# Fitting a minibinder to an archaeal ArsR regulator

The starting design is an 86-residue helical minibinder that leans on its target, an archaeal ArsR family transcriptional regulator, mainly through helices 1, 4 and 5.

Target sequence: MEELERLKERLRRKVVVDEDLEFLKRVELLSDFIKLDPESGPIMEHVENRLNQRERILFYLFCVKAGKALDLWDRETACVEEIADKLGLKEKVVHARVSELMKRGLVVNVGAEKAMYKITNYGVLKVAEEVLGKLRR

Starting design: NSEEEDEKFFEKIYKYFSSEENLEELFRIAKERGDEKMIEILEIIDEKKKSGELKFKSPQDAYQKLDQALTLLELEELYKFLKSVD

Predicted complex (target, then binder):
């Protein structure tokens, strides 16, 4: 390994905030409610009687980010069709709830022609405050 | 409620970061508290505003741009800090 590459790695570890670590600490707090299947995507367990539609969508997108952070897939995003299918919701309902989440700054569209949604950093913070509280009662 | 908390946070971001006077007030508070991490975060925001990277049209827009510009840890620290200011 070149001297320069070793120096770069040391500096990167000292001066770069490890965003995955802080995010993954939150994933750990919610781990009893999450399964991540590399083939079929996130599965949320034991949440359907405790979370409303908006919270389920937000938590689903949190789980998509979790799989990316754990190197299970290469995306942080999901389209309306995926969310609707996985949560058993009509696409029209998902569109409406995602719009509400975007107004609260919890979700953002990063797709160009086709909308592709991901959780924001503020969304990650609010999952820890709101969703975790409801799931742990 | 949570929607009211979101709106308050967005309004504080807009208030404090749209004006040089208000940003200086945040620097003053952070310095009085010895909060060196917050001073660094405020410097990042100040530099991005001066370079033209951050221009705010509304409270919602201000939050969205800061969310994109800051790491999760930095945003969390700012959130806690702004809750403590008043």
């Amino acid at each position: 390994m070149e001297e320069l590459e070793r120096l770069k790695e040391r500096l990167r570890r000292k001066v770069v905030v490890d965003e995955d670590l802080e995010f993954l600490k939150r994933v750990e707090l919610l781990s009893d409610f999450i399964k991540l299947d590399p083939e079929s995507g996130p599965i949320m367990e034991h949440v359907e009687n405790r979370l409303n539609q908006r919270e389920r969508i937000l938590f689903y997108l949190f789980c998509v980010k979790a799989g990316k952070a754990l190197d299970l897939w290469d995306r942080e995003t999901a389209c309306v069709e995926e969310i609707a299918d996985k949560l058993g919701l009509k696409e029209k309902v998902v569109h409406a709830r995602v719009s509400e989440l975007m107004k609260r700054g919890l979700v953002v569209n990063v797709g160009a022609e086709k909308a592709m949604y991901k959780i924001t950093n503020y969304g990650v913070l609010k999952v820890a405050e709101e969703v975790l509280g409801k799931l742990r009662r | 409620n949570s929607e009211e908390e979101d709106e308050k946070f967005f309004e504080k971001i807009y208030k404090y970061f749209s004006s040089e006077e208000n940003l200086e007030e945040l620097f003053r508070i952070a310095k009085e508290r010895g909060d060196e991490k917050m001073i660094e975060i405020l410097e990042i925001i100040d530099e991005k505003k001066k370079s033209g990277e951050l221009k705010f049209k509304s409270p919602q827009d201000a939050y969205q741009k800061l969310d994109q510009a800051l790491t999760l840890l930095e945003l969390e620290e700012l959130y806690k800090f702004l809750k403590s200011v008043d």

Binder helix 1 offers acidic side chains to the target's R104 and K126. Helix 4 hydrogen-bonds to the target's backbone, while helix 5 covers a patch around target F23 and L125. All three meet target Y122.

The structures and binding changes here all come from computation, with nothing measured in a lab. Each trial mutates the incumbent, the best design so far, and is compared with it.

## Around target N121

Binder D67 hydrogen-bonds to the backbone of target N121 and Y122, and L70's backbone bonds to N121. Do D67R and L70H together tighten or loosen the binder's hold? They loosen it greatly, the prediction says, and the binder has no reliable placement. Arginine probably cannot replace aspartate as an acceptor for backbone amides, though either mutation could be responsible.

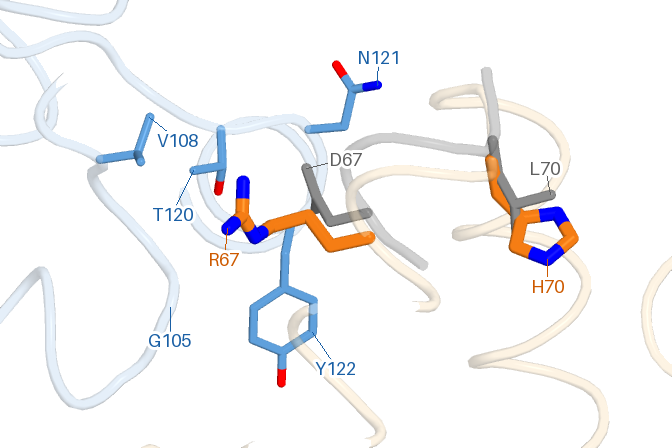
D67R and L70H near target T120, N121 and Y122, with old side chains gray, new ones orange and target residues blue. Throughout, dashed lines are the polar contacts of just the one model drawn; a bond that most other predictions lack is treated as absent in the text.

Binder L75 rests against target N121, Y122 and L125. Does the L75V variant bind less well? No, it is predicted to bind better, and it becomes the incumbent. Valine keeps only the N121 contact, but binder D67's backbone gains a hydrogen bond to N121, and binder S2 gains one to target R104. The smaller side chain may let the binder sit closer.

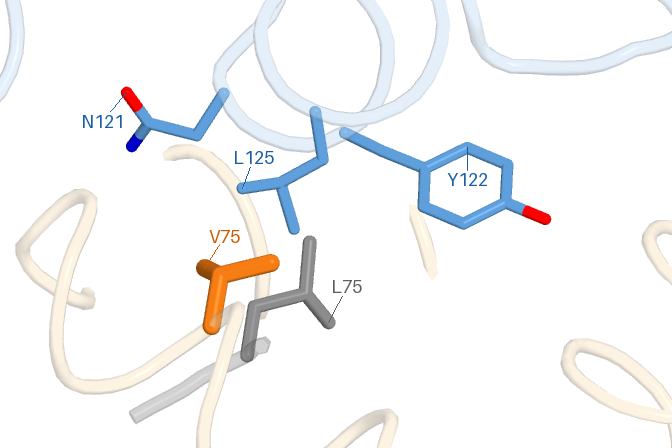
L75V beside target N121, Y122 and L125.

## Helix 1 and the target's basic residues

Binder S2 hydrogen-bonds to target R104 and E130. Does S2P damage the interface? No, predicted binding holds, though without a gain the incumbent stays. Proline only grazes those residues, so these bonds at the chain's tip seem dispensable.

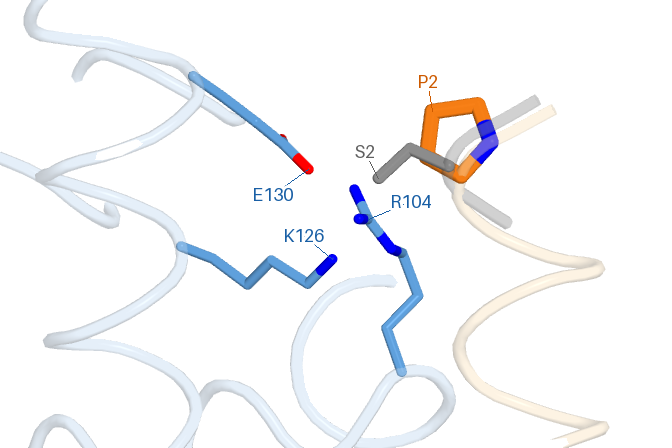
S2P near target R104, K126 and E130.

Binder D6 forms salt bridges with target R104 and K126 and hydrogen-bonds to Y122. Is D6N a change for better or worse? Worse, in the model. Asparagine merely touches R104, and neighboring E5 loses its bridge to target K126. Since the two side chains are similar in shape, the charge is probably what matters.

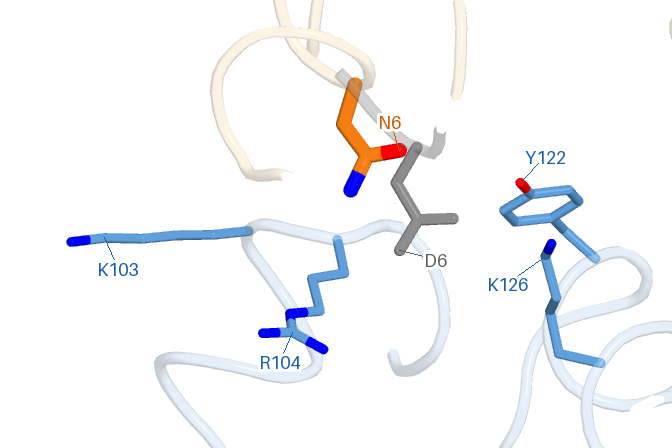
D6N among target R104, Y122 and K126.

## Facing target R13

Binder I44 lies against target R13. Does I44E weaken binding? No, the variant is expected to bind just as well, and the incumbent stays. Glutamate finds no lasting partner despite the nearby arginine, and binder E74's salt bridge to R13 also disappears. This edge seems forgiving.

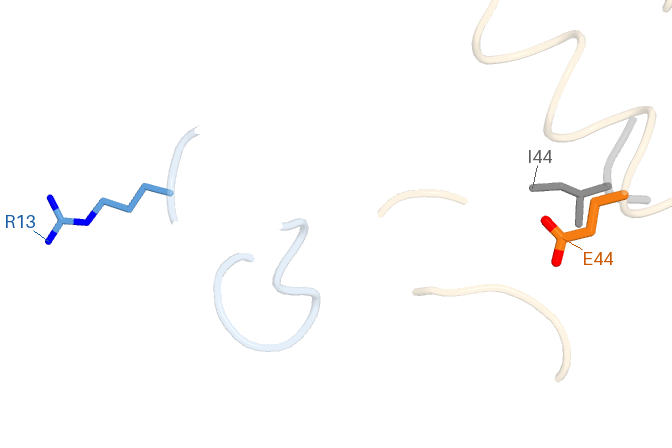
I44E next to target R13.

Binder A69 brushes target R13, which pairs with binder E74. Do A69T and E74I together harm the interface? Yes, predicted binding suffers. Neither new residue holds on to the target, and binder I44 leaves R13. Losing the salt bridge may contribute, but I44E lost it harmlessly, so the contacts do not fully explain this.

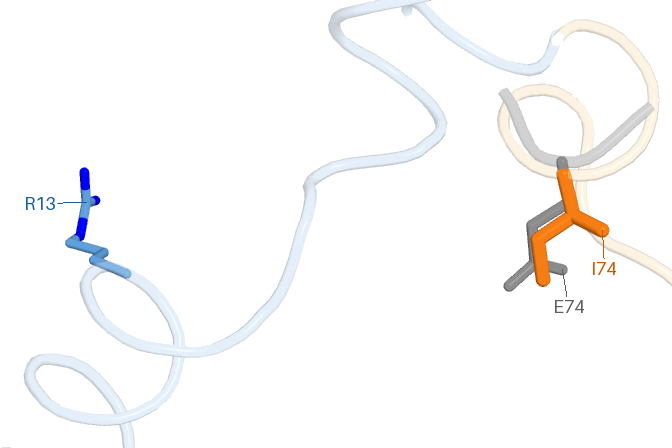
E74I next to target R13.

## Helices 4 and 5 against the target

Binder L72 nestles among target E22, F23, N121, V124 and L125. Does L72H help or hurt? It hurts predicted binding badly. Histidine gives up V124 and L125, and it and its neighbors hydrogen-bond to target E19. Those polar contacts apparently cannot repay the lost hydrophobic burial.

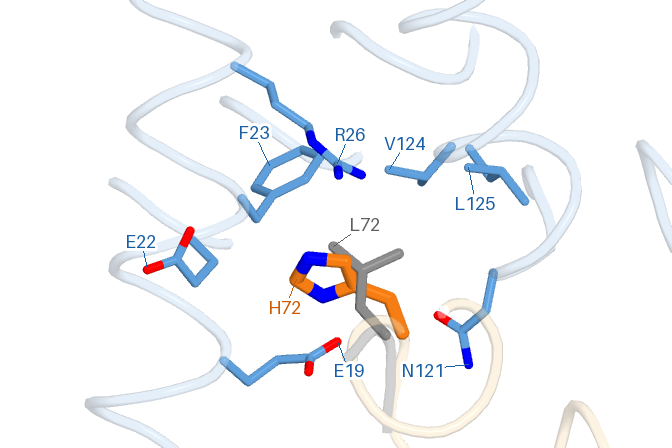
L72H amid target E19, E22, F23, V124 and L125.

Next door, binder L73 touches target E22. Does the L73K variant bind less well? No, the two are computed to bind about equally, so leucine stays. Lysine touches E22 without forming a salt bridge, suggesting a site with little preference between oily and charged.

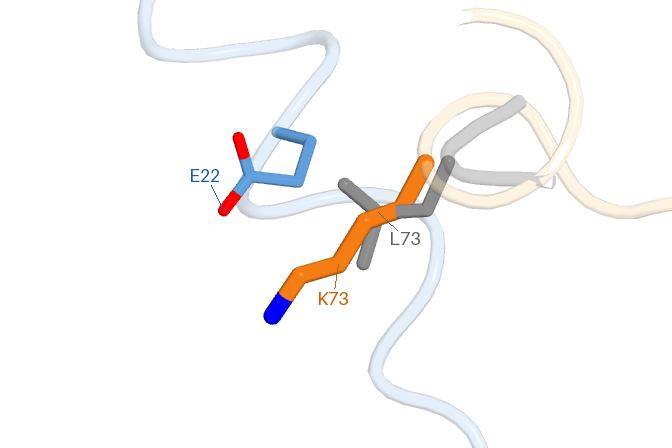
L73K beside target E22.

Binder L72 also borders that glutamate while covering target F23, V124 and L125. Does L72K damage the interface? Yes, severely, according to the model, which can no longer dock the binder convincingly. Burying a charge against nonpolar side chains is probably too costly, even with acidic residues nearby.

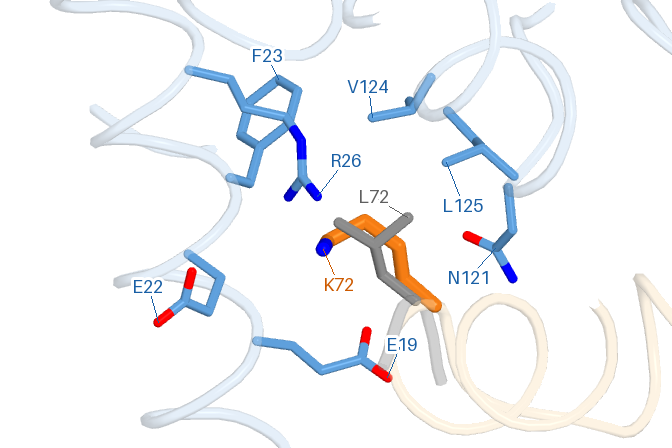
L72K amid target E22, F23, V124 and L125.

Binder Q64 sits against target V108. Is binding stronger or weaker with Q64M? Neither; it looks about equal in the prediction, and the incumbent stands. Methionine reaches target G105 and T120 as well, but touching more residues brings no evident benefit here.

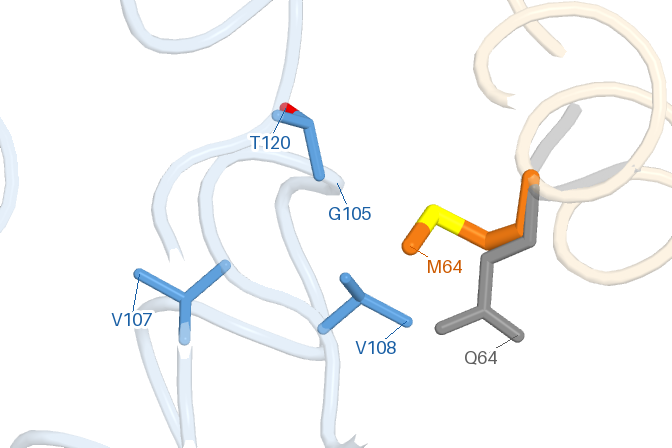
Q64M near target G105, V108 and T120.

Binder L72 fills the patch by target F23, and L73 flanks it at E22. Does a variant with L72E and L73N bind less well? Yes, it is predicted to bind far less well. Glutamate makes a salt bridge with target R26 but abandons F23 and L125, while asparagine hardly reaches E22. The mutations are not separated, although the pattern fits a need for hydrophobicity at 72.

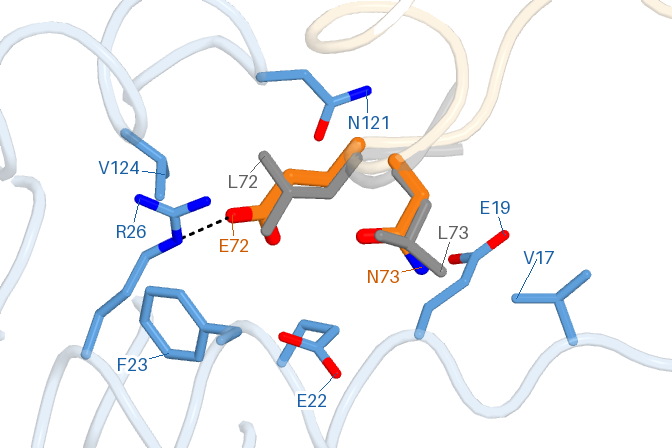
L72E and L73N near target E22, F23, R26 and V124.

In the loop between these helices, binder L70 bonds to target N121 through its backbone. Is L70V damaging? Yes, modelled binding suffers. The bond survives, but binder L73 slips off target E22. The contacts say little about why; perhaps valine's branching close to the backbone disturbs the loop.

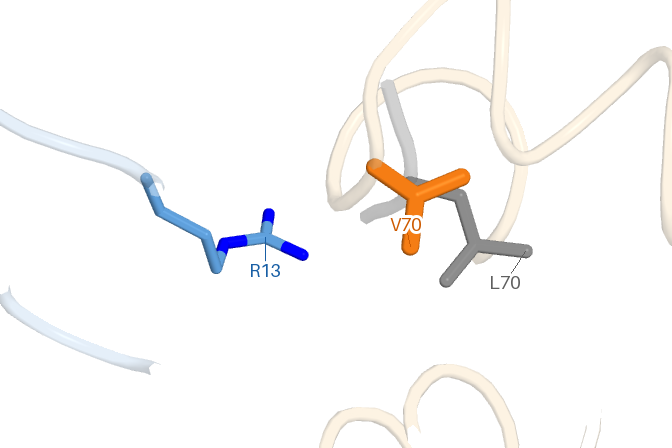
L70V with target R13.

Binder D67 lies against target T120 and N121 and bonds to the backbone of N121 and Y122. Is the design better or worse off with D67S? Far worse, by prediction. Serine keeps no stable contact with the target. It is probably too short to stand in for a carboxylate that accepts hydrogen bonds from backbone amides.

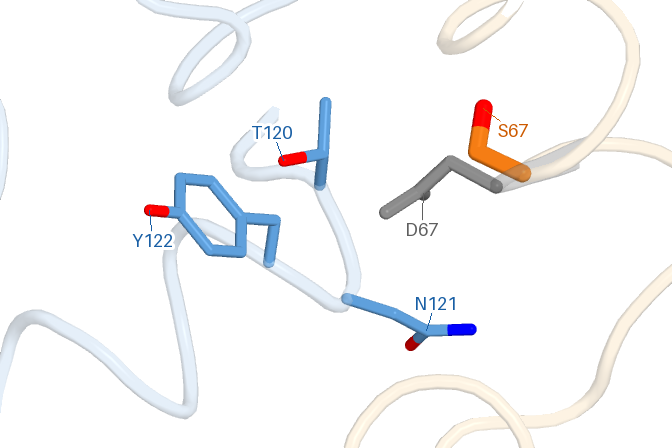
D67S opposite target T120, N121 and Y122.

## The rim and the surface around target Y122

Binder S2 bonds to target R104 and E130, whereas binder E36 has no regular partner. Does combining S2P with E36K weaken binding? No, it is computed to be just as good, and the incumbent is kept. Proline again skims the target and lysine stays unengaged, so both positions appear tolerant.

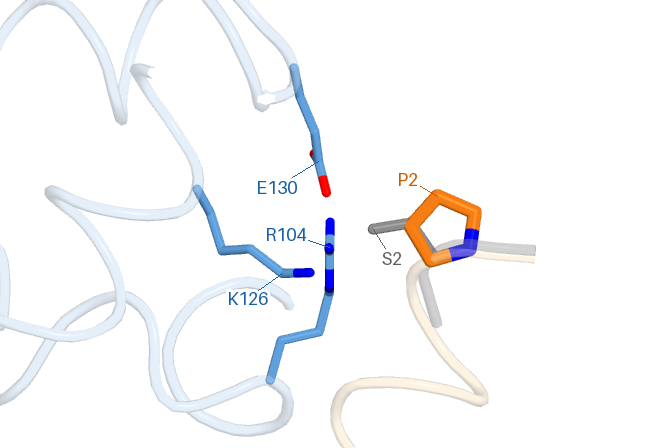
S2P alongside target R104, K126 and E130.

Binder E40 sits near the like-charged target E9, and binder Y63 contacts target G105 and Y122, hydrogen-bonding to G105's backbone. Do E40N and Y63L damage the interface? No, they likely benefit modelled binding, and both join the incumbent. Asparagine lightly touches target R6, E9 and R10, while leucine stays against G105 without the hydrogen bond. Relieved repulsion, a better fit at 63 or both could explain the gain.

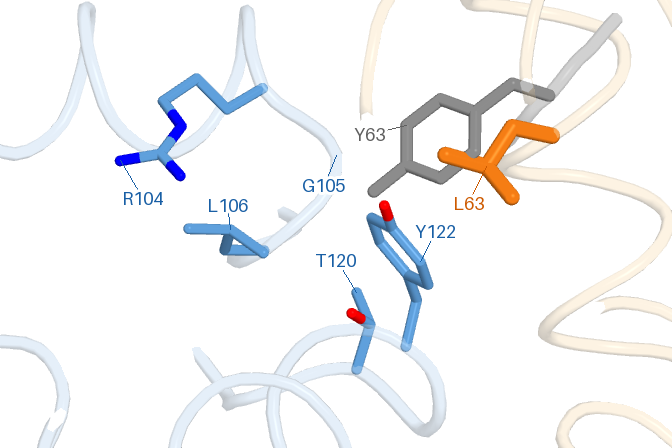
Y63L near target G105, T120 and Y122.

Binder E74 pairs with target R13, and binder Y79 rests on target Y122. Are E74R and Y79E together a step forward or back? The predicted result is a step back. Arginine loses contact with R13. Glutamate bridges to target K126 but approaches the like-charged E129, and binder E5 and D6 both lose K126. The new acid may steal their partner, though the mutation at 74 could matter as much.

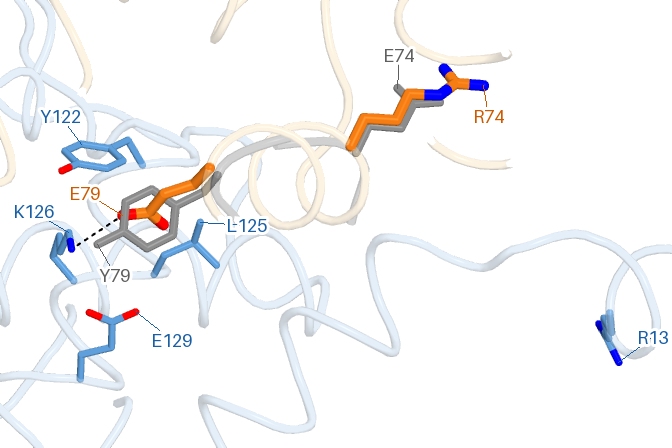
Y79E and E74R with target R13, Y122, K126 and E129.

Binder E5 bridges to target K126 while lying near E129, and binder E43 just grazes target R6. Does the variant with E5F and E43D bind less well? Yes, it is expected to. Phenylalanine finds no lasting contact, while aspartate gains a salt bridge to R6. That may not make up for losing K126, but neither mutation is tried alone.

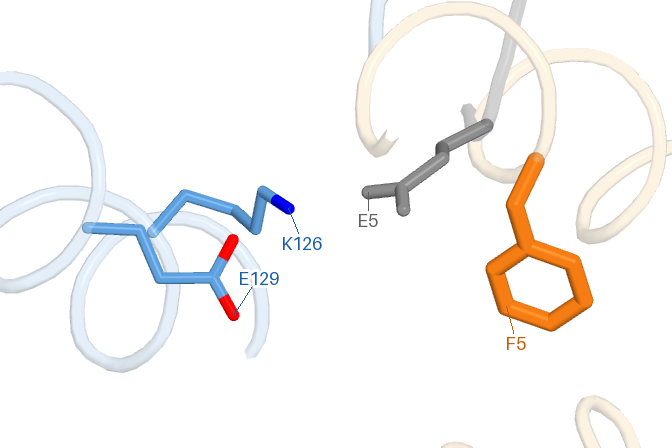
E5F near target K126 and E129.

Binder F10 leans on target R104. Does F10Q harm the interface? No, predicted binding improves, and the mutation is kept. Glutamine hydrogen-bonds to the backbone of target K103 and R104, and binder Q60 gains a bond to the backbone of target M102. Carbonyls exposed at the end of a target helix probably suit an amide better than an aromatic ring.

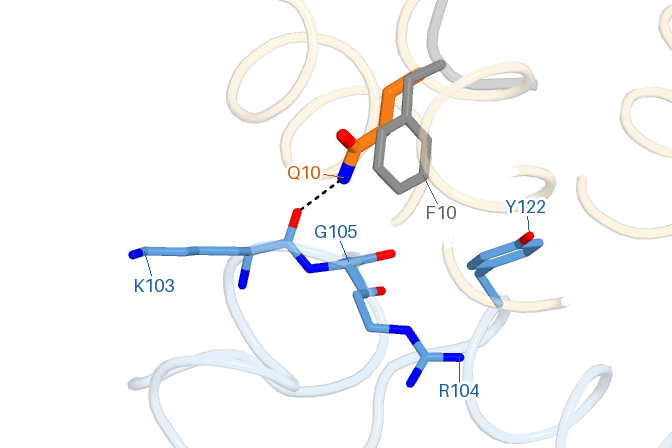
F10Q beside target K103, R104 and G105.

## What this target wants

The best design carries L75V, E40N, Y63L and F10Q. It is predicted to bind far better than the start, with a confidently modelled interface.

Final design: NSEEEDEKFQEKIYKYFSSEENLEELFRIAKERGDEKMINILEIIDEKKKSGELKFKSPQDALQKLDQALTLLEVEELYKFLKSVD

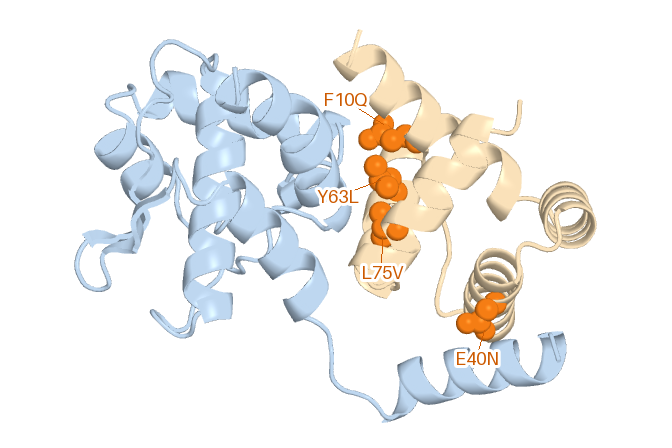
The final complex, with the target pale blue, the binder pale orange and the mutated side chains as orange spheres.

The predictions favor a hydrophobic leucine at binder position 72, covering target F23, V124 and L125, and an aspartate at 67 to grip the backbone of target N121 and Y122. Position 6 wants a negative charge for target R104 and K126, and position 10 does better with glutamine reaching the target's backbone. Valine is preferred to leucine at 75, and leucine to valine at 70.

Binder N40 and L63 are supported only as a pair. Keeping E5, E74 and Y79 looks prudent, although each is changed only alongside another mutation. Positions 2, 36, 44, 64 and 73 tolerate the substitutions tried.

Above all, the predictions argue against polar or charged side chains at 72, replacing D67, and neutralizing D6. A new salt bridge or hydrogen bond is no guarantee of progress when it costs an existing anchor.